# Fitting an antibody Fv to a YCII-related domain

A tryptophan on a helix is the landmark of this site on a YCII-related domain-containing protein from Alphaproteobacteria. Around it lie a methionine, a lysine, a stretch of alanines and serines, a glutamate and a largely nonpolar loop.

Target sequence, possibly a single domain of the protein: MPKFLLVYHGKPDIQSREDGVNHMQAWKAWSASIAEAVIDPGLPVGPSKTITPDGVEDHGGANPASGMTVLQADTMEDAIALAKGCPHLSGTGTIEIAEALDMEM

Starting Fv: VH: QVQLVQSGAEVKKPGASVKVSCKASGYTFTSYAMHWVRQAPGQGLEWMGRIFPKSGRAKYAPRLQDRVTMTRDTSTSTVYMELSSLRSEDTAVYYCARDNLANPSVEFYWGQGTTVTVSS VL: DVVMTQSPLSLPVTLGQPASISCKSSQSLDSFFGLFYFNWFQQRPGQSPRRLIYEASNLDSGVPDRFSGSGSGTDFTLKISRVEAEDVGVYYCMQESIILSTFGQGTRLEIK

Predicted complex (target, then binder):
Amino acid sequence: MPKFLLVYHGKPDIQSREDGVNHMQAWKAWSASIAEAVIDPGLPVGPSKTITPDGVEDHGGANPASGMTVLQADTMEDAIALAKGCPHLSGTGTIEIAEALDMEM
Amino acid sequence: QVQLVQSGAEVKKPGASVKVSCKASGYTFTSYAMHWVRQAPGQGLEWMGRIFPKSGRAKYAPRLQDRVTMTRDTSTSTVYMELSSLRSEDTAVYYCARDNLANPSVEFYWGQGTTVTVSS
Amino acid sequence: DVVMTQSPLSLPVTLGQPASISCKSSQSLDSFFGLFYFNWFQQRPGQSPRRLIYEASNLDSGVPDRFSGSGSGTDFTLKISRVEAEDVGVYYCMQESIILSTFGQGTRLEIK
């Protein structure tokens, strides 16, 4: 069964401490609803850096990652359906989703 | 009426395997997760792993991951736990327990337990 | 692994008096990516366990209201306002996540 990398970008619409608590609760509910598909629940990440042949740049590029998750699903369409319920999808929050390639099969 | 009925007691020798069954009834089998938890004599509860009956996917405690396998048969509403390479330390009561991760307010229901004795 | 540490491990209590059991996790259970829930279980002598508290503070169905739970982050507490003879048994905390779950070592409550 294929695996899919979800990369979170941007920020959800959180305006207050109460919004933050509600977002955490919604994230827990979404994660539980898709628990069968979760391979790695992932991590939120802080500010990132870019490593190039010429050195290290103190930024994550034009669209820096804010976290990741790994899912397993039968198809890209199924993985997208699971991801659409994620509370990260508010404000400027987006999710990049890509199929992990099986290089030995 | 929710029921979890486990298979009977087992006596095994070191190095053998044991397969414990847990037959579910009174609810939608594929809508709930199933845990396996064991308890050695006079000891506390040890979480062994959890299976999702719909997909058959399971997660195992890291200490047991190389010896435990959890499976299910949706046609009989039964989950199985198999523990291989048995040691005397595996002597315990083995419980199945039903859980709903998406809605924690739903009852966490336990089977009656299955005694597995490992002795030479 | 998230380690759950209970104290005390043995709790002799006089009938009618309050009791308190502490559980400490090795990492915060407030993390939203890990999806952590905190539960309390009771196991009476010779019985299967039963859940008393879910999500740290919610009383499970059929559990007497003399039981209460509180806490967040790494520190959680189960309280019994007035201990009754039927409360004898071992109490376990449990962290539950979509990946792994772990129990505390247990607290044996006895009437002295």

All structures and changes in binding described here were computed by a model that assesses predicted interfaces, and none was measured. Binder residues are marked VH or VL, and unmarked residues belong to the target. Numbering runs sequentially along each chain, with no antibody scheme applied.

In the starting model, CDR-L1 covered the tryptophan, W27. VL F32 lay against M24 and W27, VL F33 reached from Y8 and W27 to the loop at G42 to P44, and VL L35 rested on K28, S31 and A32. From CDR-L3, VL I98 met A35 and V38, and VL I99 met P41. CDR-H2 gathered VH F52, VH S55 and VH R57 around E36, while VH K59 hydrogen-bonded to the V38 backbone. A script chose the substitutions, and each mutant was compared with the parent sequence, meaning the best design up to that point.

## 1. VH R57N

With VH R57N, predicted binding was essentially unchanged, and the parent sequence stood. Asparagine preserved the arginine's hydrogen bond to the E36 backbone but no longer reached M1, which suggests that the M1 contact was worth little.

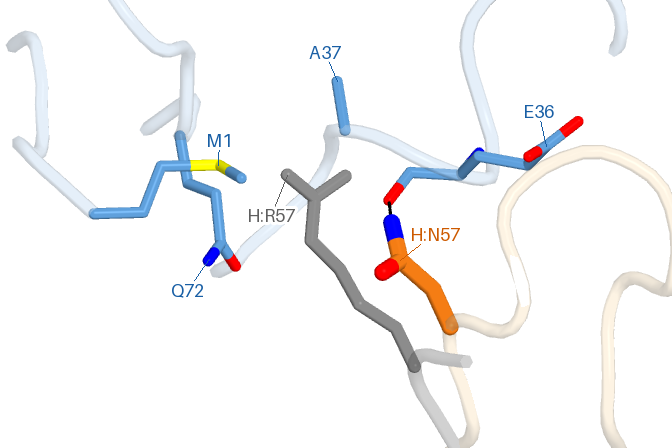
VH R57N near M1, E36, A37 and Q72, with the old side chain in gray, the new one in orange and target residues in blue. Throughout, dashed lines are the polar contacts of just the one model drawn; the description keeps to bonds found in a majority of the models.

## 2. VH F52M and VL F33M

The pair VH F52M and VL F33M was predicted to weaken binding and was dropped. The VH ring had rested on A35 and E36, and the VL ring on Y8, W27 and the loop. Flexible methionines may be poor replacements for those flat surfaces, but the mutant could not be placed reliably, and the two effects were not separated.

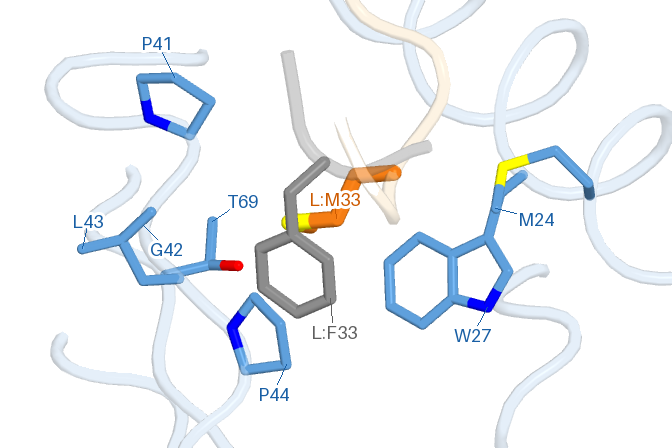
VL F33M among M24, W27, T69 and loop residues P41 to P44.

## 3. VH F52V

On its own, VH F52V was inferior by the score, so phenylalanine stayed. No dependable bound arrangement emerged. A short, branched valine probably could not cover A35 and E36 as the ring had, implying that hydrophobicity alone was insufficient here.

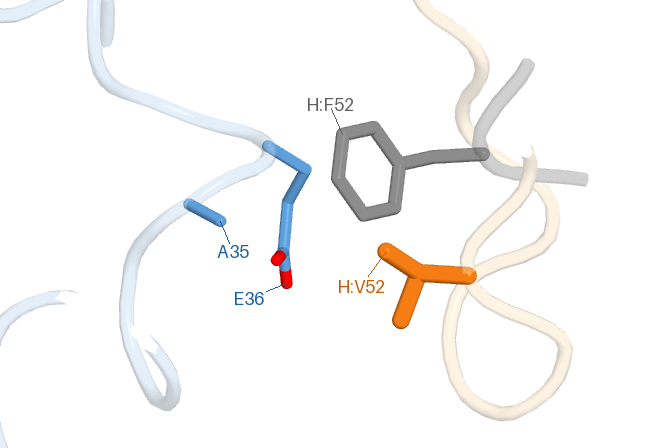
VH F52V beside A35 and E36.

## 4. VL F32L

VL F32L made no appreciable difference to predicted affinity and was not kept. Leucine still lay against M24 and W27, although the backbone hydrogen bond to W27 disappeared. An aliphatic side chain apparently covered this patch about as well as an aromatic one.

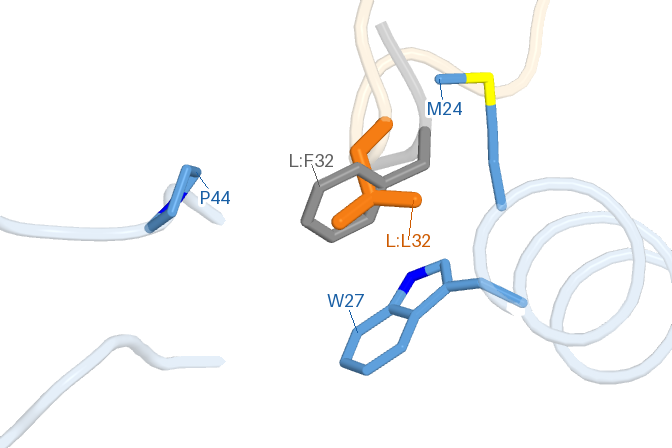
VL F32L with M24, W27 and P44.

## 5. VH R57Q

The VH R57Q mutant scored level with the parent sequence, which was retained. Glutamine only grazed M1 and E36, giving up both the arginine's packing and its hydrogen bond. Even the bond that asparagine had preserved therefore seemed dispensable.

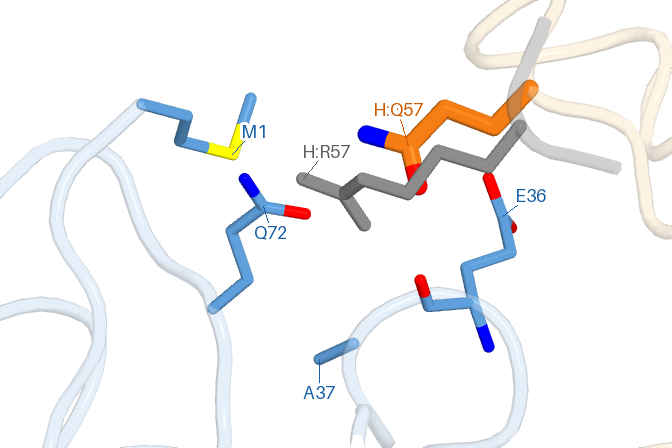
VH R57Q in the vicinity of M1, E36, A37 and Q72.

## 6. VL D30I and VL L35Q

Together, VL D30I and VL L35Q left predicted binding about where it was, and neither was adopted. The aspartate had only brushed M24, and isoleucine found no lasting partner. Glutamine kept the leucine's contact with K28 but lost S31 and A32, a loss that was either cheap or offset by the other substitution.

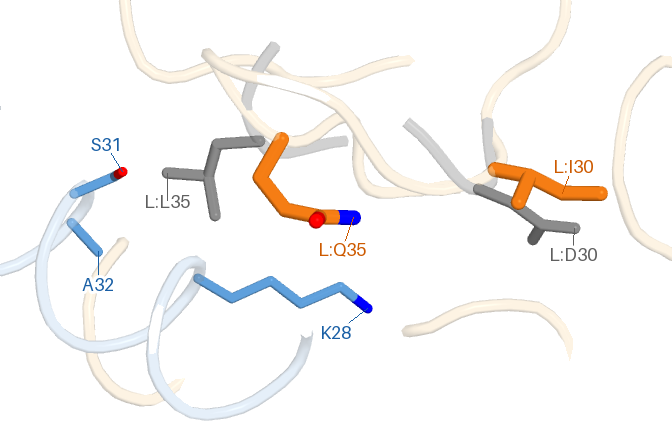
VL L35Q and VL D30I, shown with K28, S31 and A32.

## 7. VH A102Y

VH A102Y was neutral by the score, and the alanine remained. In this CDR-H3 position, tyrosine extended the existing contact with A32 to S33. Touching more of the helix brought no evident gain, perhaps because a small polar serine offers a ring little to bury.

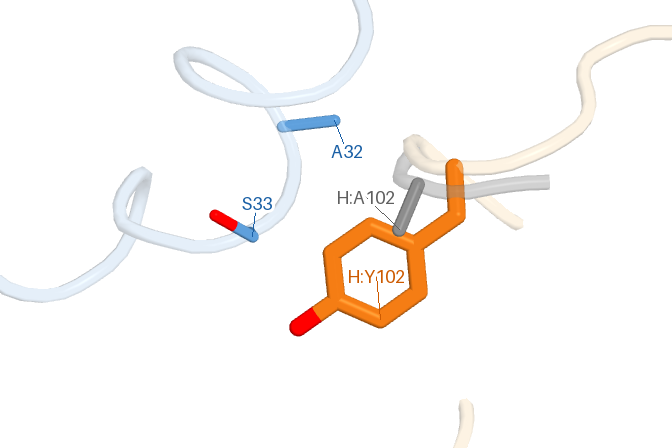
VH A102Y next to A32 and S33.

## 8. VH F52Y and VL Y37W

Combining VH F52Y with VL Y37W was expected to enhance affinity, and this mutant became the parent sequence. VH Y52 sat on A35 and E36 as the phenylalanine had. Where VL Y37 had scarcely reached K28, the tryptophan lay against both K28 and A32. Elsewhere, VH K59 gained a hydrogen bond to the A35 backbone.

A broad indole suits the aliphatic stem of a lysine and the methyl group of an alanine one helical turn away. That is a plausible source of the gain, although neither substitution was tested alone.

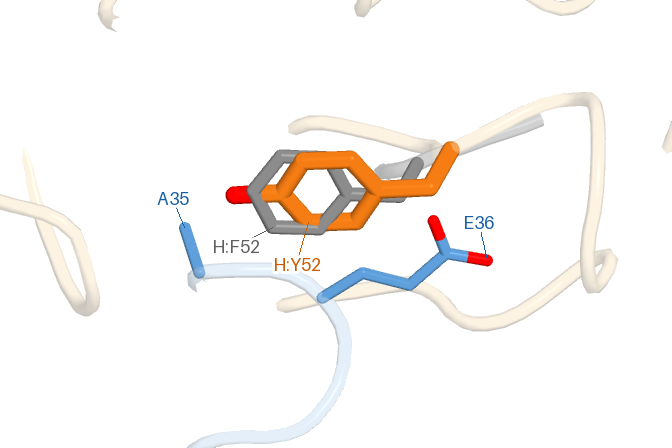
VH F52Y beside A35 and E36.

## 9. VL F36Q

VL F36Q was predicted to weaken binding severely and was rejected. The phenylalanine residue had engaged K28 through a backbone hydrogen bond, which glutamine could in principle also make, yet the mutant had no credible docked position. The contacts do not explain so large a loss. The ring may have supported the conformation of CDR-L1.

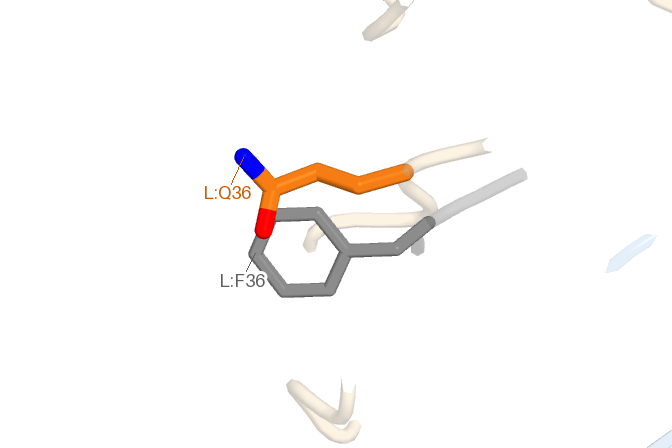
VL F36Q, with no target residue near enough to be drawn.

## 10. VL I99L

Predicted binding was much the same after VL I99L, so isoleucine was kept. Both isomers rested against P41, and the proline ring seemed indifferent to where its nonpolar partner branched.

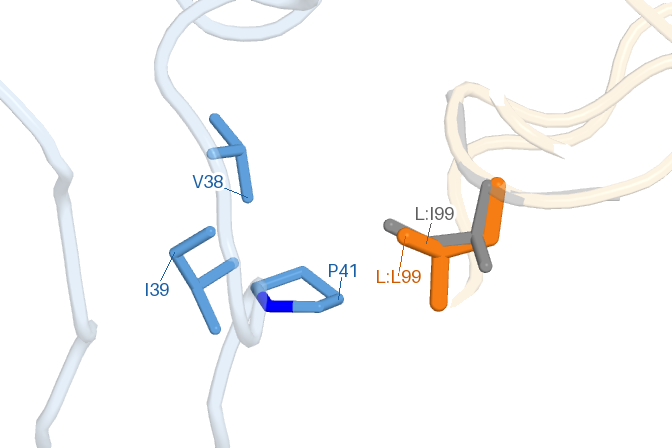
VL I99L near V38, I39 and P41.

## 11. VL L35I and VL E55W

The mutant carrying VL L35I and VL E55W was expected to reduce affinity and was set aside. VL L35 lay against P41 in the model of this parent sequence, whereas isoleucine met W27 and K28, and VH L101 picked up a contact with A32. In CDR-L2, VL E55 had formed a salt bridge with K28, and the tryptophan replacing it made no stable contact. Losing that charge pair probably outweighed the new packing, though the isoleucine may also have contributed.

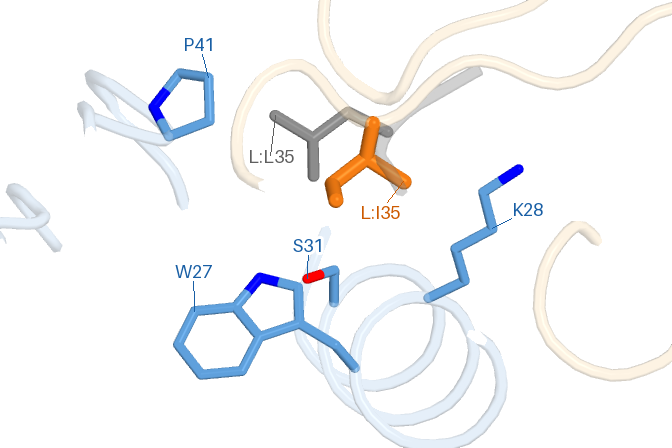
VL L35I with W27, K28, S31 and P41.

## 12. VL F32M

VL F32M was on a par with the parent sequence by the score and was not carried forward. The phenylalanine now leaned on P44, and methionine did likewise. Taken with the earlier leucine, this suggested that the position accepted a range of sizeable nonpolar side chains.

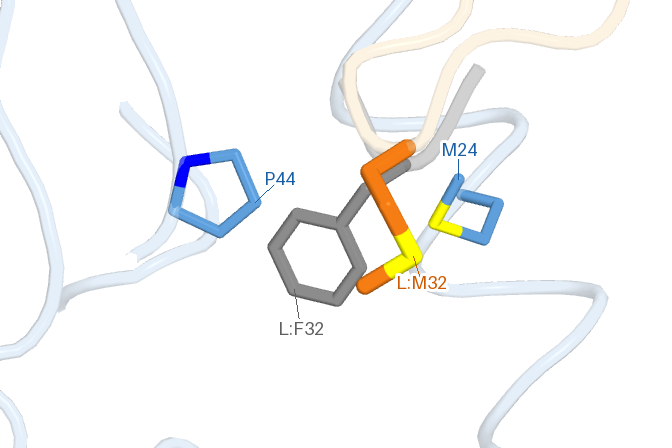
VL F32M alongside M24 and P44.

## 13. VH R57M and VL F33Y

Pairing VH R57M with VL F33Y left predicted binding effectively unchanged, and the parent sequence stayed. Methionine lost the arginine's M1 contact and hydrogen bond, and only skimmed E36 and Q72. Tyrosine held on to W27, G42, L43 and P44 but not Y8 or P41. Keeping a ring between the tryptophan and the loop may have preserved what mattered most.

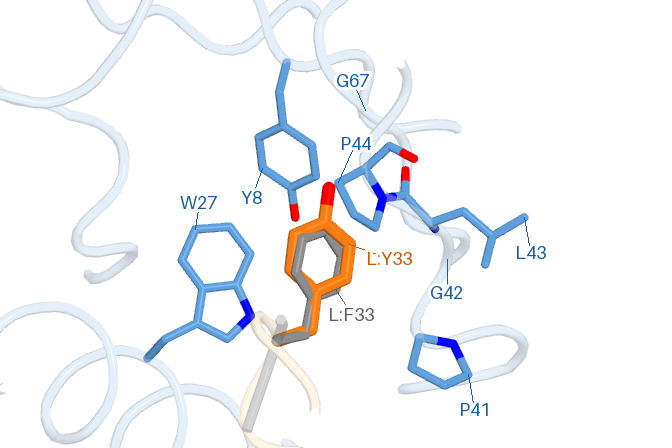
VL F33Y among Y8, W27, G67 and loop residues P41 to P44.

## 14. VH Y52A and VL F33I

With VH Y52A and VL F33I, predicted binding was sharply reduced, and both were discarded. The mutant lacked the ring over A35 and E36 as well as the one between W27 and the loop, and its placement on the target was uncertain. As with the two methionines, the result pointed to a need for aromatic shape at one or both positions.

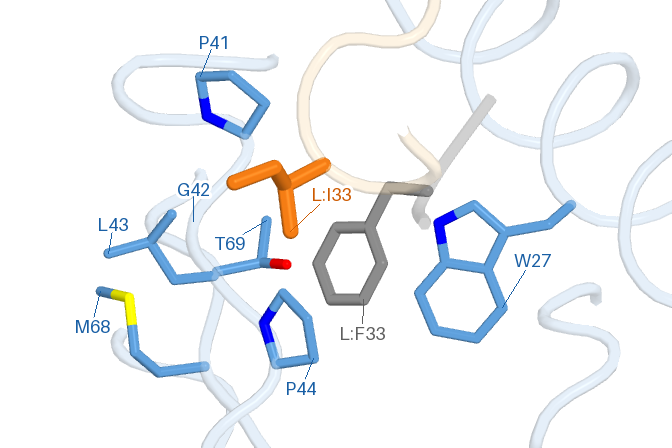
VL F33I superposed on the pose of the parent sequence, with W27, P41 to P44, M68 and T69.

## 15. VL D30F and VL G34N

VL D30F with VL G34N was superior by the score, and both entered the parent sequence. Neither aspartate nor phenylalanine at VL position 30 held a consistent target contact, and the asparagine lacked even the glycine's glancing approach to K28. The contact gained was between VL L35 and M24. Direct interactions thus explain little, and one or both substitutions may instead have altered how CDR-L1 presented its other side chains.

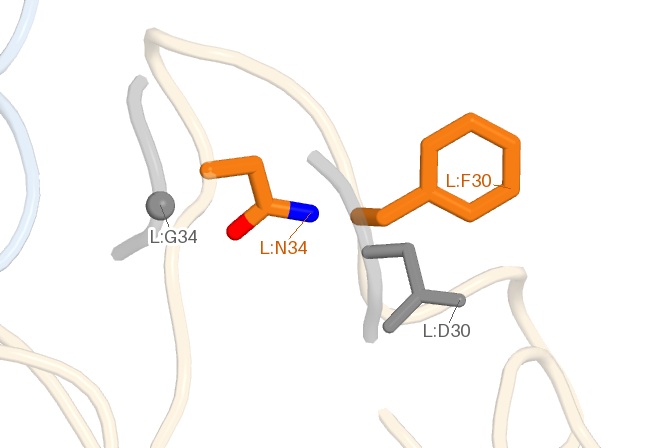
VL G34N and VL D30F, with the preceding binder superposed on the mutant's pose and no target residue close enough to draw.

## 16. VH S55F and VL W37P

The combination of VH S55F and VL W37P was far inferior by the score and went no further. No trustworthy complex was obtained. The serine had hydrogen-bonded to E36 through both backbone and side chain, and phenylalanine offers bulk without a hydroxyl. Proline removed the indole from K28 and A32 and may also have distorted the loop. Either change could account for the loss.

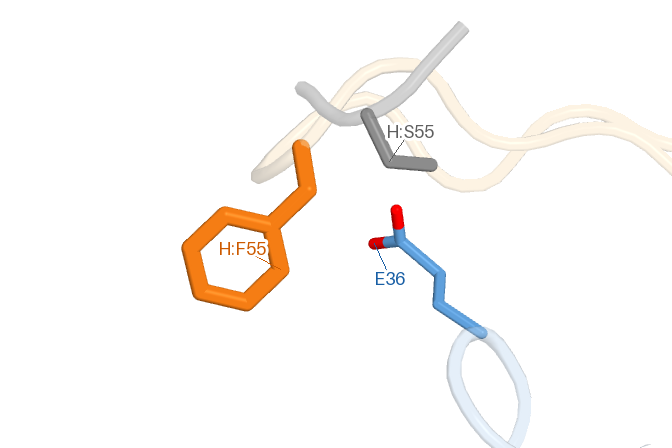
VH S55F next to E36.

## 17. VL L35F

VL L35F was predicted to strengthen binding and was taken into the parent sequence. Leucine had by now been contacting M24, W27 and K28, while phenylalanine lay slightly farther along the helix, on W27, K28 and S31. The wider interface adjusted too: VH R57 gained Q72, VL F32 exchanged H23 for P44, and VL I98 lost S31.

Here the gain belonged to a single substitution. A flat ring probably fitted the surface formed by the tryptophan and the lysine stem better than leucine did, although the surrounding shifts may have helped.

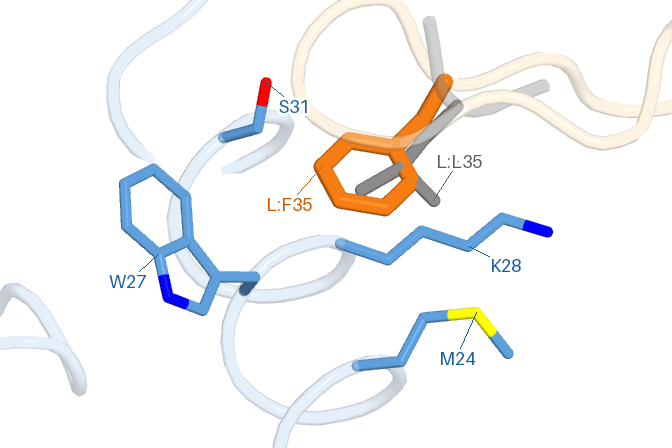
VL L35F with M24, W27, K28 and S31.

## 18. VL I99L

In this newer background, VL I99L again left predicted affinity about the same and was not retained. Leucine kept the contact with P41, while VL F30 gained one with M24 and VH R57 lost its contact with Q72. These shifts had no clear net effect.

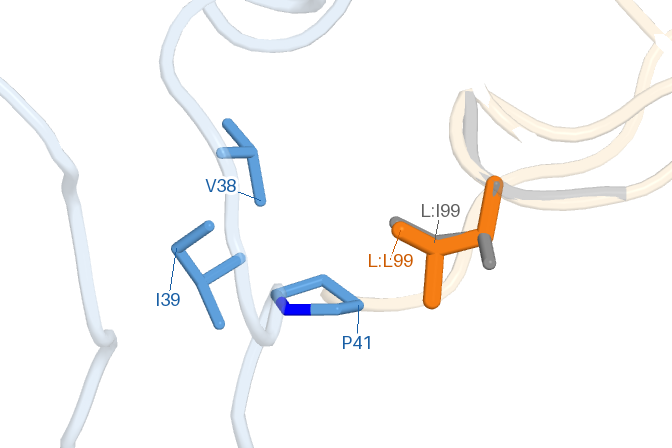
VL I99L beside V38, I39 and P41.

## The resulting design

The best design overall was mutant 17: VH: QVQLVQSGAEVKKPGASVKVSCKASGYTFTSYAMHWVRQAPGQGLEWMGRIYPKSGRAKYAPRLQDRVTMTRDTSTSTVYMELSSLRSEDTAVYYCARDNLANPSVEFYWGQGTTVTVSS VL: DVVMTQSPLSLPVTLGQPASISCKSSQSLFSFFNFFWFNWFQQRPGQSPRRLIYEASNLDSGVPDRFSGSGSGTDFTLKISRVEAEDVGVYYCMQESIILSTFGQGTRLEIK

It carried VH F52Y together with VL D30F, VL G34N, VL L35F and VL Y37W. Its predicted binding was greatly improved over the starting Fv, although the interface was modelled with only moderate confidence.

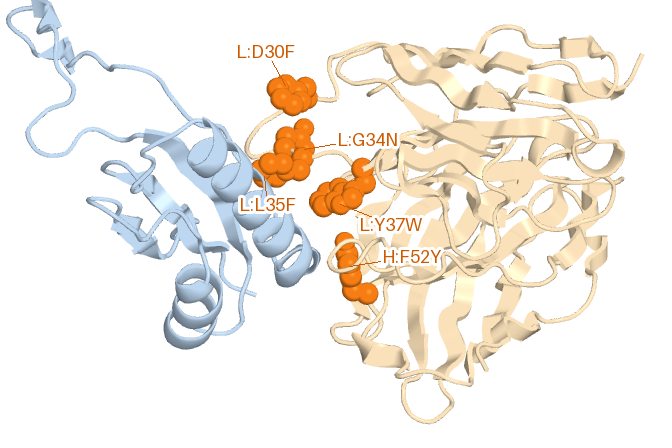
The whole final complex, with the target in pale blue, the binder in pale orange and the side chains that differ from the start as orange spheres.

## What this target wants from a binder

The predictions favored an aromatic-rich CDR-L1 spread over W27, K28 and the neighboring loop. That meant phenylalanine or tyrosine at VL 33 between W27 and the loop, phenylalanine at VL 35 along the helix, and tryptophan at VL 37 over K28 and A32, though this tryptophan was only introduced alongside VH Y52. They also favored keeping VL F36, possibly for loop shape, and the acidic VL E55 opposite K28. VL F30 and VL N34 helped as a pair for unclear reasons, with the asparagine touching P41 in the final model.

Around A35 and E36, the preferred arrangement was an aromatic ring at VH 52 and a small hydrogen-bonding side chain at VH 55. VH K59 and VL I98 contacted V38 but were never varied. There was more freedom at VL 32 and VL 99, which accepted the other nonpolar residues tried, and at VH 57 and VH 102, where changing contacts made little predicted difference.

The clearest things to avoid were valine at VH 52 and glutamine at VL 36, each of which reduced predicted binding on its own. Paired substitutions also argued, less directly, against a nonaromatic residue at VL 33, loss of the charge at VL 55, bulk at VH 55 and proline at VL 37.